# A nanobody against a Frigoribacterium DUF3887 protein

The starting design is a 125-residue nanobody that sits on the DUF3887 domain-containing protein from Frigoribacterium, with CDR3 lying along a target strand and the framework resting against the end of a helix. All structures and outcomes here are computed, and none has been checked by experiment.

Target sequence: MTATPTDLGARTEELFRLLADDDVAAVRSRMTPGTARALTPERLDGVWKQVVATTGPLRALRDTTATTRDGRNALARLLASRSTGTVVQTTLVHEAGEWTGRAAFDGQGRVTGLLIVEPGSTDLPF

Starting nanobody: QVQLQESGGGLVQPGGSLRLSCAASGFTISGKSMSWVRQAPGEGREWVSYISGGDGRTYYADSVKGRFTIARDNVKNTLYLLMDSLKSDDTAVYYCARPKYYYLSSTGVKGNGVWGQGTQVTVSS

The two are predicted to dock like this:
Amino acid sequence: MTATPTDLGARTEELFRLLADDDVAAVRSRMTPGTARALTPERLDGVWKQVVATTGPLRALRDTTATTRDGRNALARLLASRSTGTVVQTTLVHEAGEWTGRAAFDGQGRVTGLLIVEPGSTDLPF
Amino acid sequence: QVQLQESGGGLVQPGGSLRLSCAASGFTISGKSMSWVRQAPGEGREWVSYISGGDGRTYYADSVKGRFTIARDNVKNTLYLLMDSLKSDDTAVYYCARPKYYYLSSTGVKGNGVWGQGTQVTVSS
């Protein structure tokens, strides 16, 4: 397991592809135990079905970029979430539009959070 | 306080036309991504059309391309779906939606979409 930005970029793209393939077990296996416990298969499936119901299926991922996070995000602090690892952003290209996807990783490369937001959103939790 | 209210549905003959309206209150639709979604009896929800908040590009499901047009009127704060050449397969409840965000973490799922109550479109002879 490596923690380089390029490696976490590839992991982020795979994470969203797995979600789009309805492989929620594989998605959850990449998360910390606490995150996996909170994000049941039903919750993950429900979120993705709503994304698809409004913008159609995922077609591509573009412009994947990694950065380092130290927990300065105001919403993350409000939610008692501290991410000191890497945040990776990508563009989810759907049949009928785009979303900004972000994945937060801890120092061991495990997923602590996912974010799917409309493009151009500000004041993000990570 | 944030609401979407659809109107303009009804009974129409095959080949007919309807204009659906979606009045937004509590927020402005200008610059915001908006969708039309439909649900036929006994079926899941199916996206129909989408208009991008950024560049205003429009998108359509293959089943409605060339027949439906999504448009917005920023002055009236209203989204429209102009439906032409209607077919029986278009029979459904039509919803407008404003997708926003989904946040998934150890605290669970947080997120929203603003959805209207829906308007019934029935295409039959």

Numbering runs sequentially along each chain and follows no antibody scheme. Binder Lys100, Tyr102 and Leu104 form backbone hydrogen bonds with target Glu118, Ile116 and Leu114, respectively, and binder Arg98 adds a salt bridge to Glu118. Nearby, binder Ser35, Val37, Trp47, Pro99 and Trp115 gather around target Thr54.

Each candidate is made from the best design so far, called the parent, and compared with it.

## The CDR3 loop

Problem: Binder Leu104 lies against target Leu39, Val47 and Leu114. What does Leu104Tyr do to affinity for the target?

Solution: It lowers predicted affinity, so leucine stays. The candidate has no reliable modelled placement, but a larger ring with a polar hydroxyl plausibly suits this aliphatic patch less well.

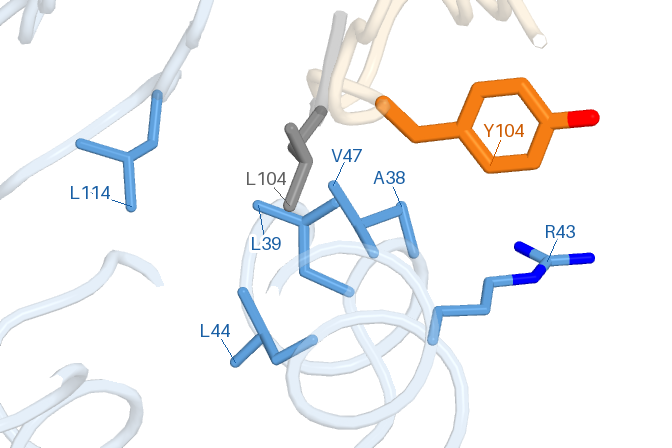
Leu104Tyr near target Leu39, Val47 and Leu114, with the old side chain gray, the new one orange and target residues blue. Throughout, dashed lines are the polar contacts of just the one model drawn; some don't hold up in repeat predictions, and the text doesn't count them.

Problem: Binder Thr107 only grazes target Ala38. Does Thr107Ser improve, impair or maintain binding?

Solution: It is expected to maintain binding, and the parent is kept. Serine grazes Ala38 too, suggesting that threonine's methyl group matters little. The backbone bond between binder Lys100 and target Glu118 drops out without evident cost.

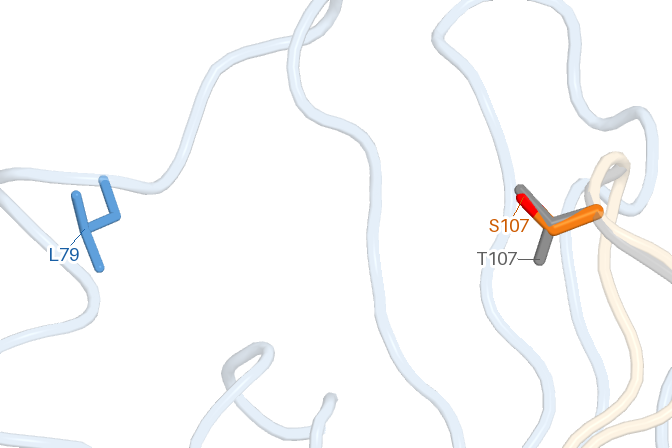
Thr107Ser, shown with target Leu79.

Problem: Binder Val109 rests on target Arg43 and Val47. Before Val109Tyr goes on the order sheet, does it hurt binding?

Solution: Yes, predicted binding suffers greatly. No dependable complex emerges, perhaps because the space beside the target helix takes a compact side chain more readily than a long aromatic one.

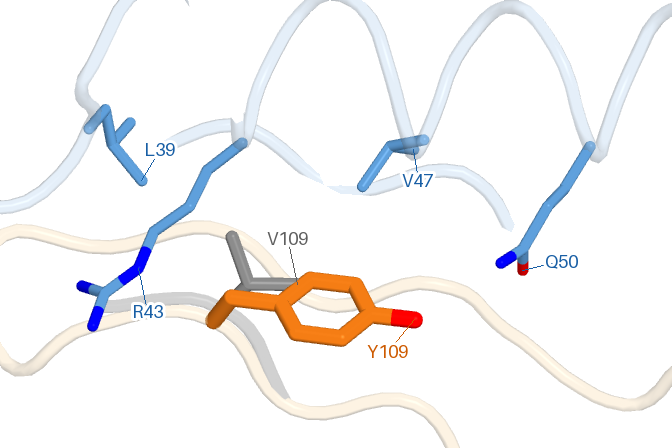
Val109Tyr, shown with target Arg43, Val47 and Gln50.

## CDR1 and the middle of CDR3

Problem: Binder Ser35, in CDR1, touches target Thr54 and hydrogen-bonds to its backbone. What does Ser35Asp do to affinity?

Solution: It sharply lowers predicted affinity and leaves the binding arrangement uncertain. Aspartate cannot donate a hydrogen bond as serine can, and its charge is probably costly to bury beside Thr54.

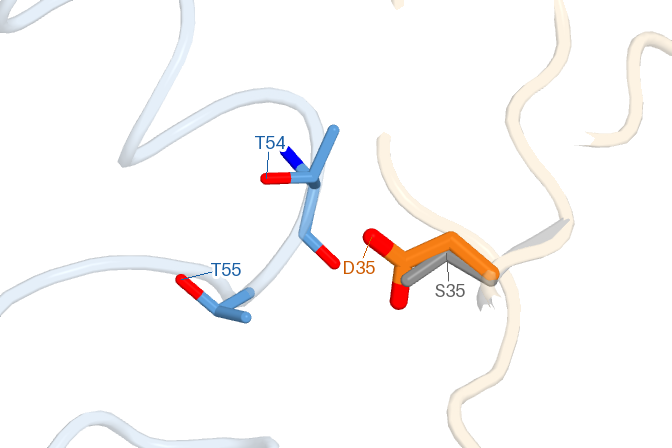
Ser35Asp laid onto the parent's pose, with target Thr54 and Thr55.

Problem: Binder Ser105, in CDR3, makes only glancing contact with target Thr35, Ala38, Leu39, Thr112 and Gly113. Does Ser105Gln improve, impair or maintain binding?

Solution: It is predicted to impair binding severely, and the nanobody cannot be placed with confidence. Light contact on several sides may signal a narrow space that admits serine but has no room for glutamine.

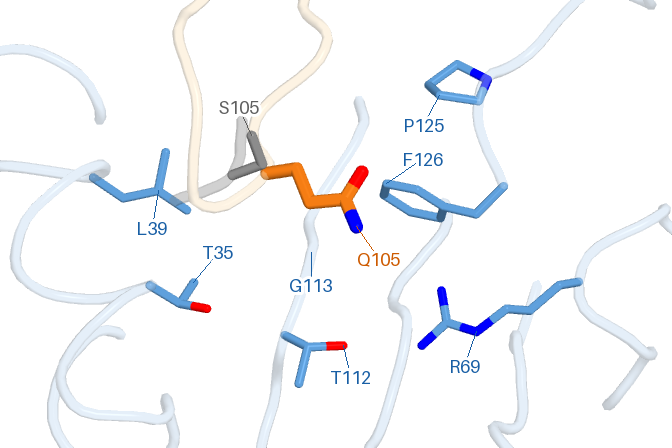
Ser105Gln, shown with target Thr35, Leu39, Thr112 and Gly113.

Problem: Binder Tyr102, in CDR3, touches target Val47, Gln50, Val51, Trp99 and Ile116, and hydrogen-bonds to Gln50. Would Tyr102Thr hurt binding?

Solution: Yes, modelled binding suffers badly, with no trustworthy structure to inspect. Threonine is generally comfortable in strands, but is probably too short to span the surface that the ring covers.

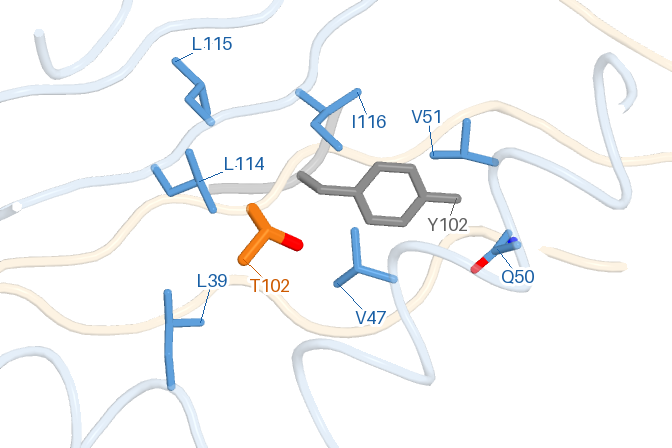
Tyr102Thr, shown with target Val47, Gln50, Val51 and Ile116.

Problem: Binder Ser105 brushes target Thr112 and Gly113, just beyond the backbone pairing. What does Ser105Pro do to affinity?

Solution: It greatly lowers computed affinity, and no clear binding mode appears. Proline restricts the backbone and removes its amide hydrogen. Taken with glutamine, it suggests that this spot needs a small residue that leaves the backbone free.

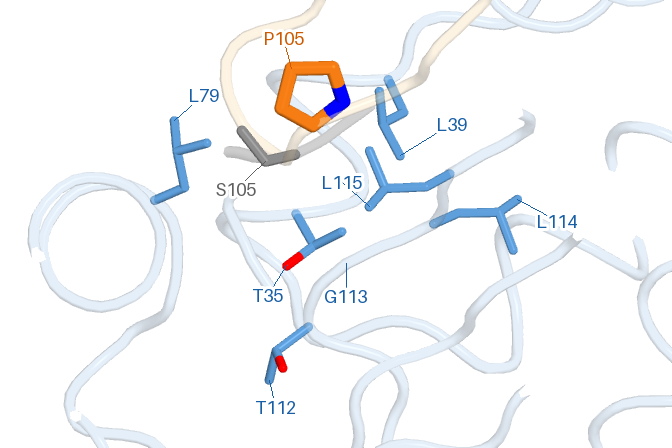
Ser105Pro, shown with target Thr112, Gly113 and Leu114.

Problem: Much of what binder Tyr102 touches is hydrophobic, including target Val47, Val51 and Ile116. Does Tyr102Ile improve, impair or maintain binding?

Solution: It is expected to impair binding heavily, and the complex is uncertain. Hydrophobicity alone seems insufficient, since isoleucine, like threonine, lacks tyrosine's reach and flat ring. The starting design remains the parent.

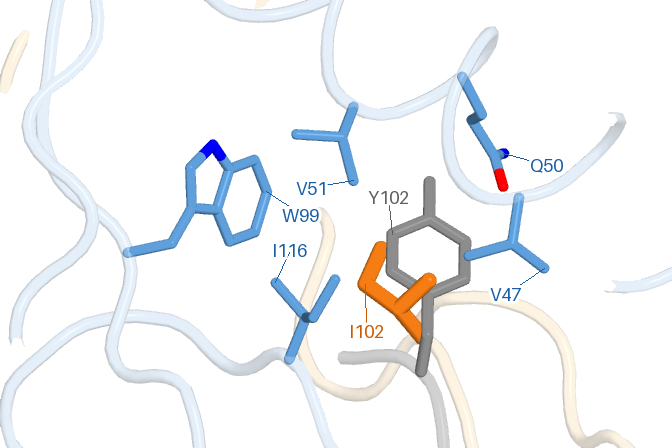
Tyr102Ile, shown with target Val47, Gln50, Val51, Trp99 and Ile116.

## The base of CDR3 and the neighboring loops

Problem: Binder Pro99, early in CDR3, sits against target Thr54 and Trp99. Before Pro99Ile is ordered, does it hurt binding?

Solution: No, it is predicted to help, and this candidate becomes the parent. Isoleucine touches the same residues, while binder Tyr102 loses its packing against target Trp99 and Ile116. The contacts do not explain the gain, though a better side-chain fit or a freer backbone might.

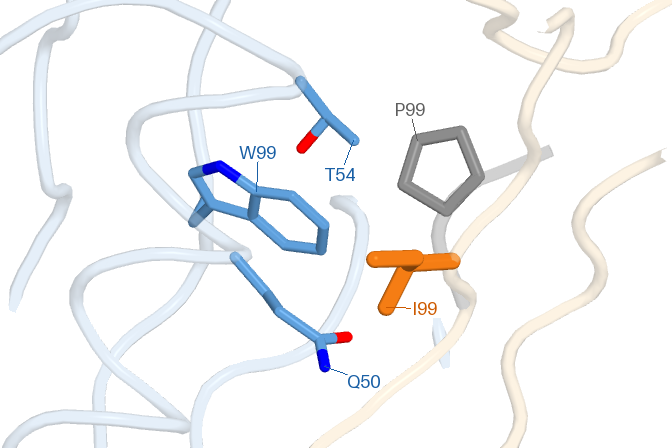
Pro99Ile, shown with target Gln50, Thr54 and Trp99.

Problem: Binder Ile99 now meets target Thr54 and Trp99. What does Ile99Phe do to affinity?

Solution: It lowers predicted affinity by a wide margin. Phenylalanine touches target Gln50 and Thr54 but leaves Trp99, and binder Val37 and Trp115 both lose Thr54. The ring may be wedging the framework away from the helix.

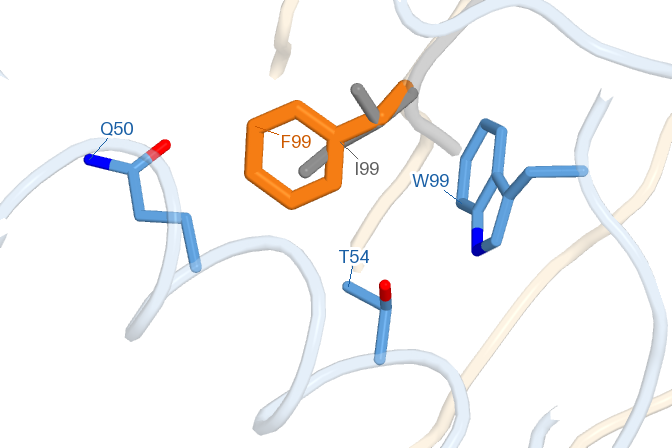
Ile99Phe, shown with target Gln50, Thr54 and Trp99.

Problem: Binder Tyr59, in CDR2, leans on target Ala96. Does Tyr59Arg improve, impair or maintain binding?

Solution: It is expected to improve binding greatly, and joins Pro99Ile in the new parent. Arginine still leans on Ala96, so its direct contacts offer no explanation. Its positive charge may ease the repulsion between binder Asp62 and target Glu95, although no new salt bridge is modelled.

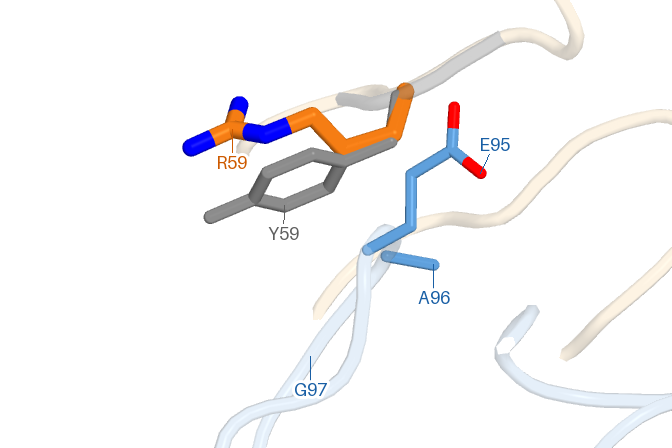
Tyr59Arg, shown with target Glu95, Ala96 and Gly97.

Problem: Binder Ser33, in CDR1, just reaches target Glu118. Would Ser33Asp hurt binding?

Solution: Yes, predicted binding suffers severely. Aspartate brings a negative charge close to Glu118, making repulsion the likely cause. Binder Ile99 also loses a contact with target Gln50 that it makes in the current parent.

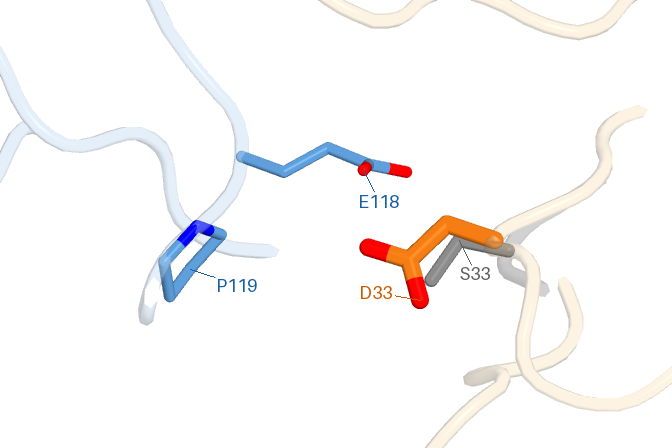
Ser33Asp, shown with target Glu118 and Pro119.

Problem: In this parent, binder Ile99 nestles against target Gln50, Thr54 and Trp99. What does Ile99Thr do to affinity?

Solution: It steeply lowers modelled affinity. Threonine keeps only the Trp99 contact, and binder Val37 loses target Thr54. With proline and phenylalanine also behind isoleucine, the site appears to prefer a medium-sized aliphatic side chain that fills it without crowding.

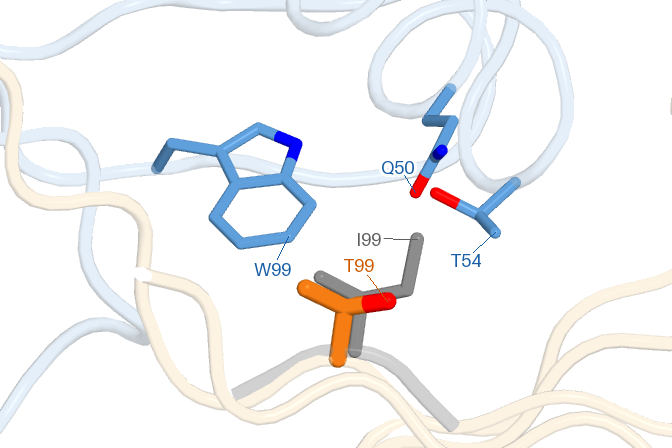
Ile99Thr, shown with target Gln50, Thr54 and Trp99.

## The patch around target Val47

Problem: Binder Val109 still lies on target Arg43 and Val47. Does Val109Thr improve, impair or maintain binding?

Solution: It is predicted to impair binding strongly, with no reliable placement. Threonine is close to valine in shape but swaps a methyl for a hydroxyl. Read alongside tyrosine, this suggests that the position needs to be nonpolar as well as compact.

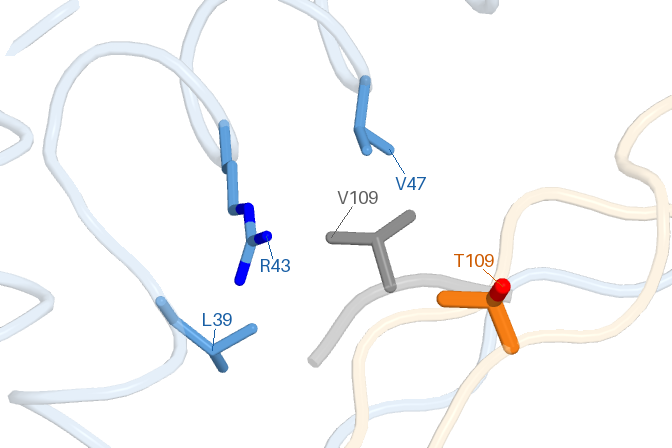
Val109Thr laid onto the parent's pose, with target Leu39, Arg43 and Val47.

Problem: Binder Leu104 contacts target Leu39, Val47 and Leu114. Before Leu104Trp goes on the order sheet, does it hurt binding?

Solution: Yes, computed binding suffers greatly. Tryptophan keeps those contacts and the backbone bond to Leu114, and also reaches target Leu44, Leu115 and Ile116, so the contacts alone do not account for the loss. As with tyrosine, a bulky ring may fit poorly here, even when it touches more of the target.

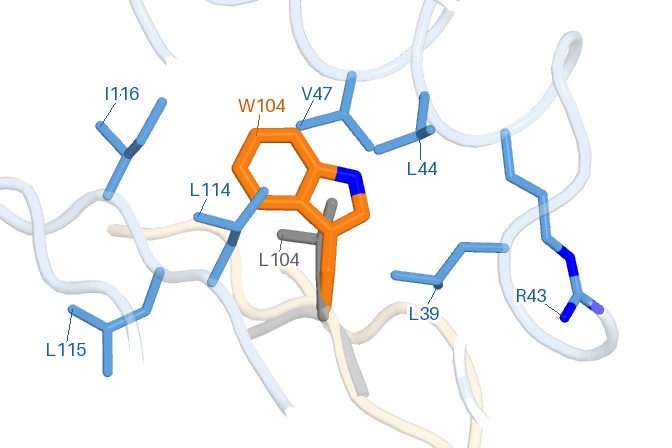
Leu104Trp, shown with target Leu39, Leu44, Val47, Leu114 and Ile116.

## The whole interface

The best design carries Tyr59Arg and Pro99Ile, and is predicted to bind far better than the start, with a confidently modelled interface.

Final nanobody: QVQLQESGGGLVQPGGSLRLSCAASGFTISGKSMSWVRQAPGEGREWVSYISGGDGRTRYADSVKGRFTIARDNVKNTLYLLMDSLKSDDTAVYYCARIKYYYLSSTGVKGNGVWGQGTQVTVSS

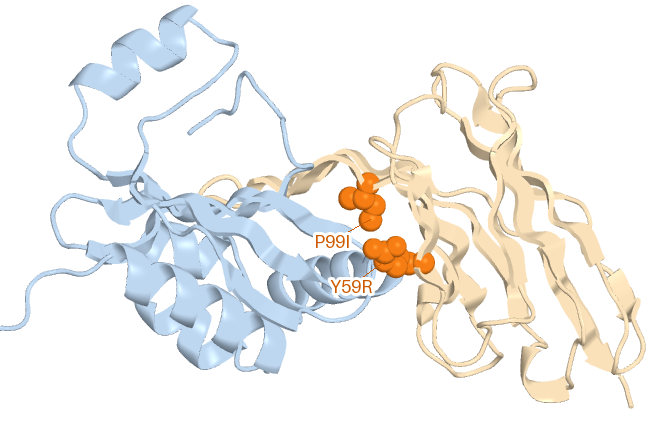
The final complex, with the target pale blue, the binder pale orange and the Tyr59Arg and Pro99Ile side chains as orange spheres.

The predictions favor a CDR3 that pairs its backbone with the target from Leu114 to Glu118 while its side chains cover the helix around Val47. Among the residues tried, that means a long aromatic tyrosine at binder position 102, an aliphatic leucine at 104, a small serine at 105 and a compact, nonpolar valine at 109. Position 107 accepts threonine or serine.

Around target Thr54, they favor a small hydrogen-bonding serine at binder position 35 and isoleucine at 99, with framework Val37, Trp47 and Trp115 staying in contact. At binder position 59, near the target's acidic Glu95, they prefer positively charged arginine to tyrosine.

On the binder, the predictions argue against aspartate at 33 or 35, aromatic bulk at 99, 104 or 109, polar threonine at 99 or 109, shorter branched side chains at 102, and glutamine or proline at 105.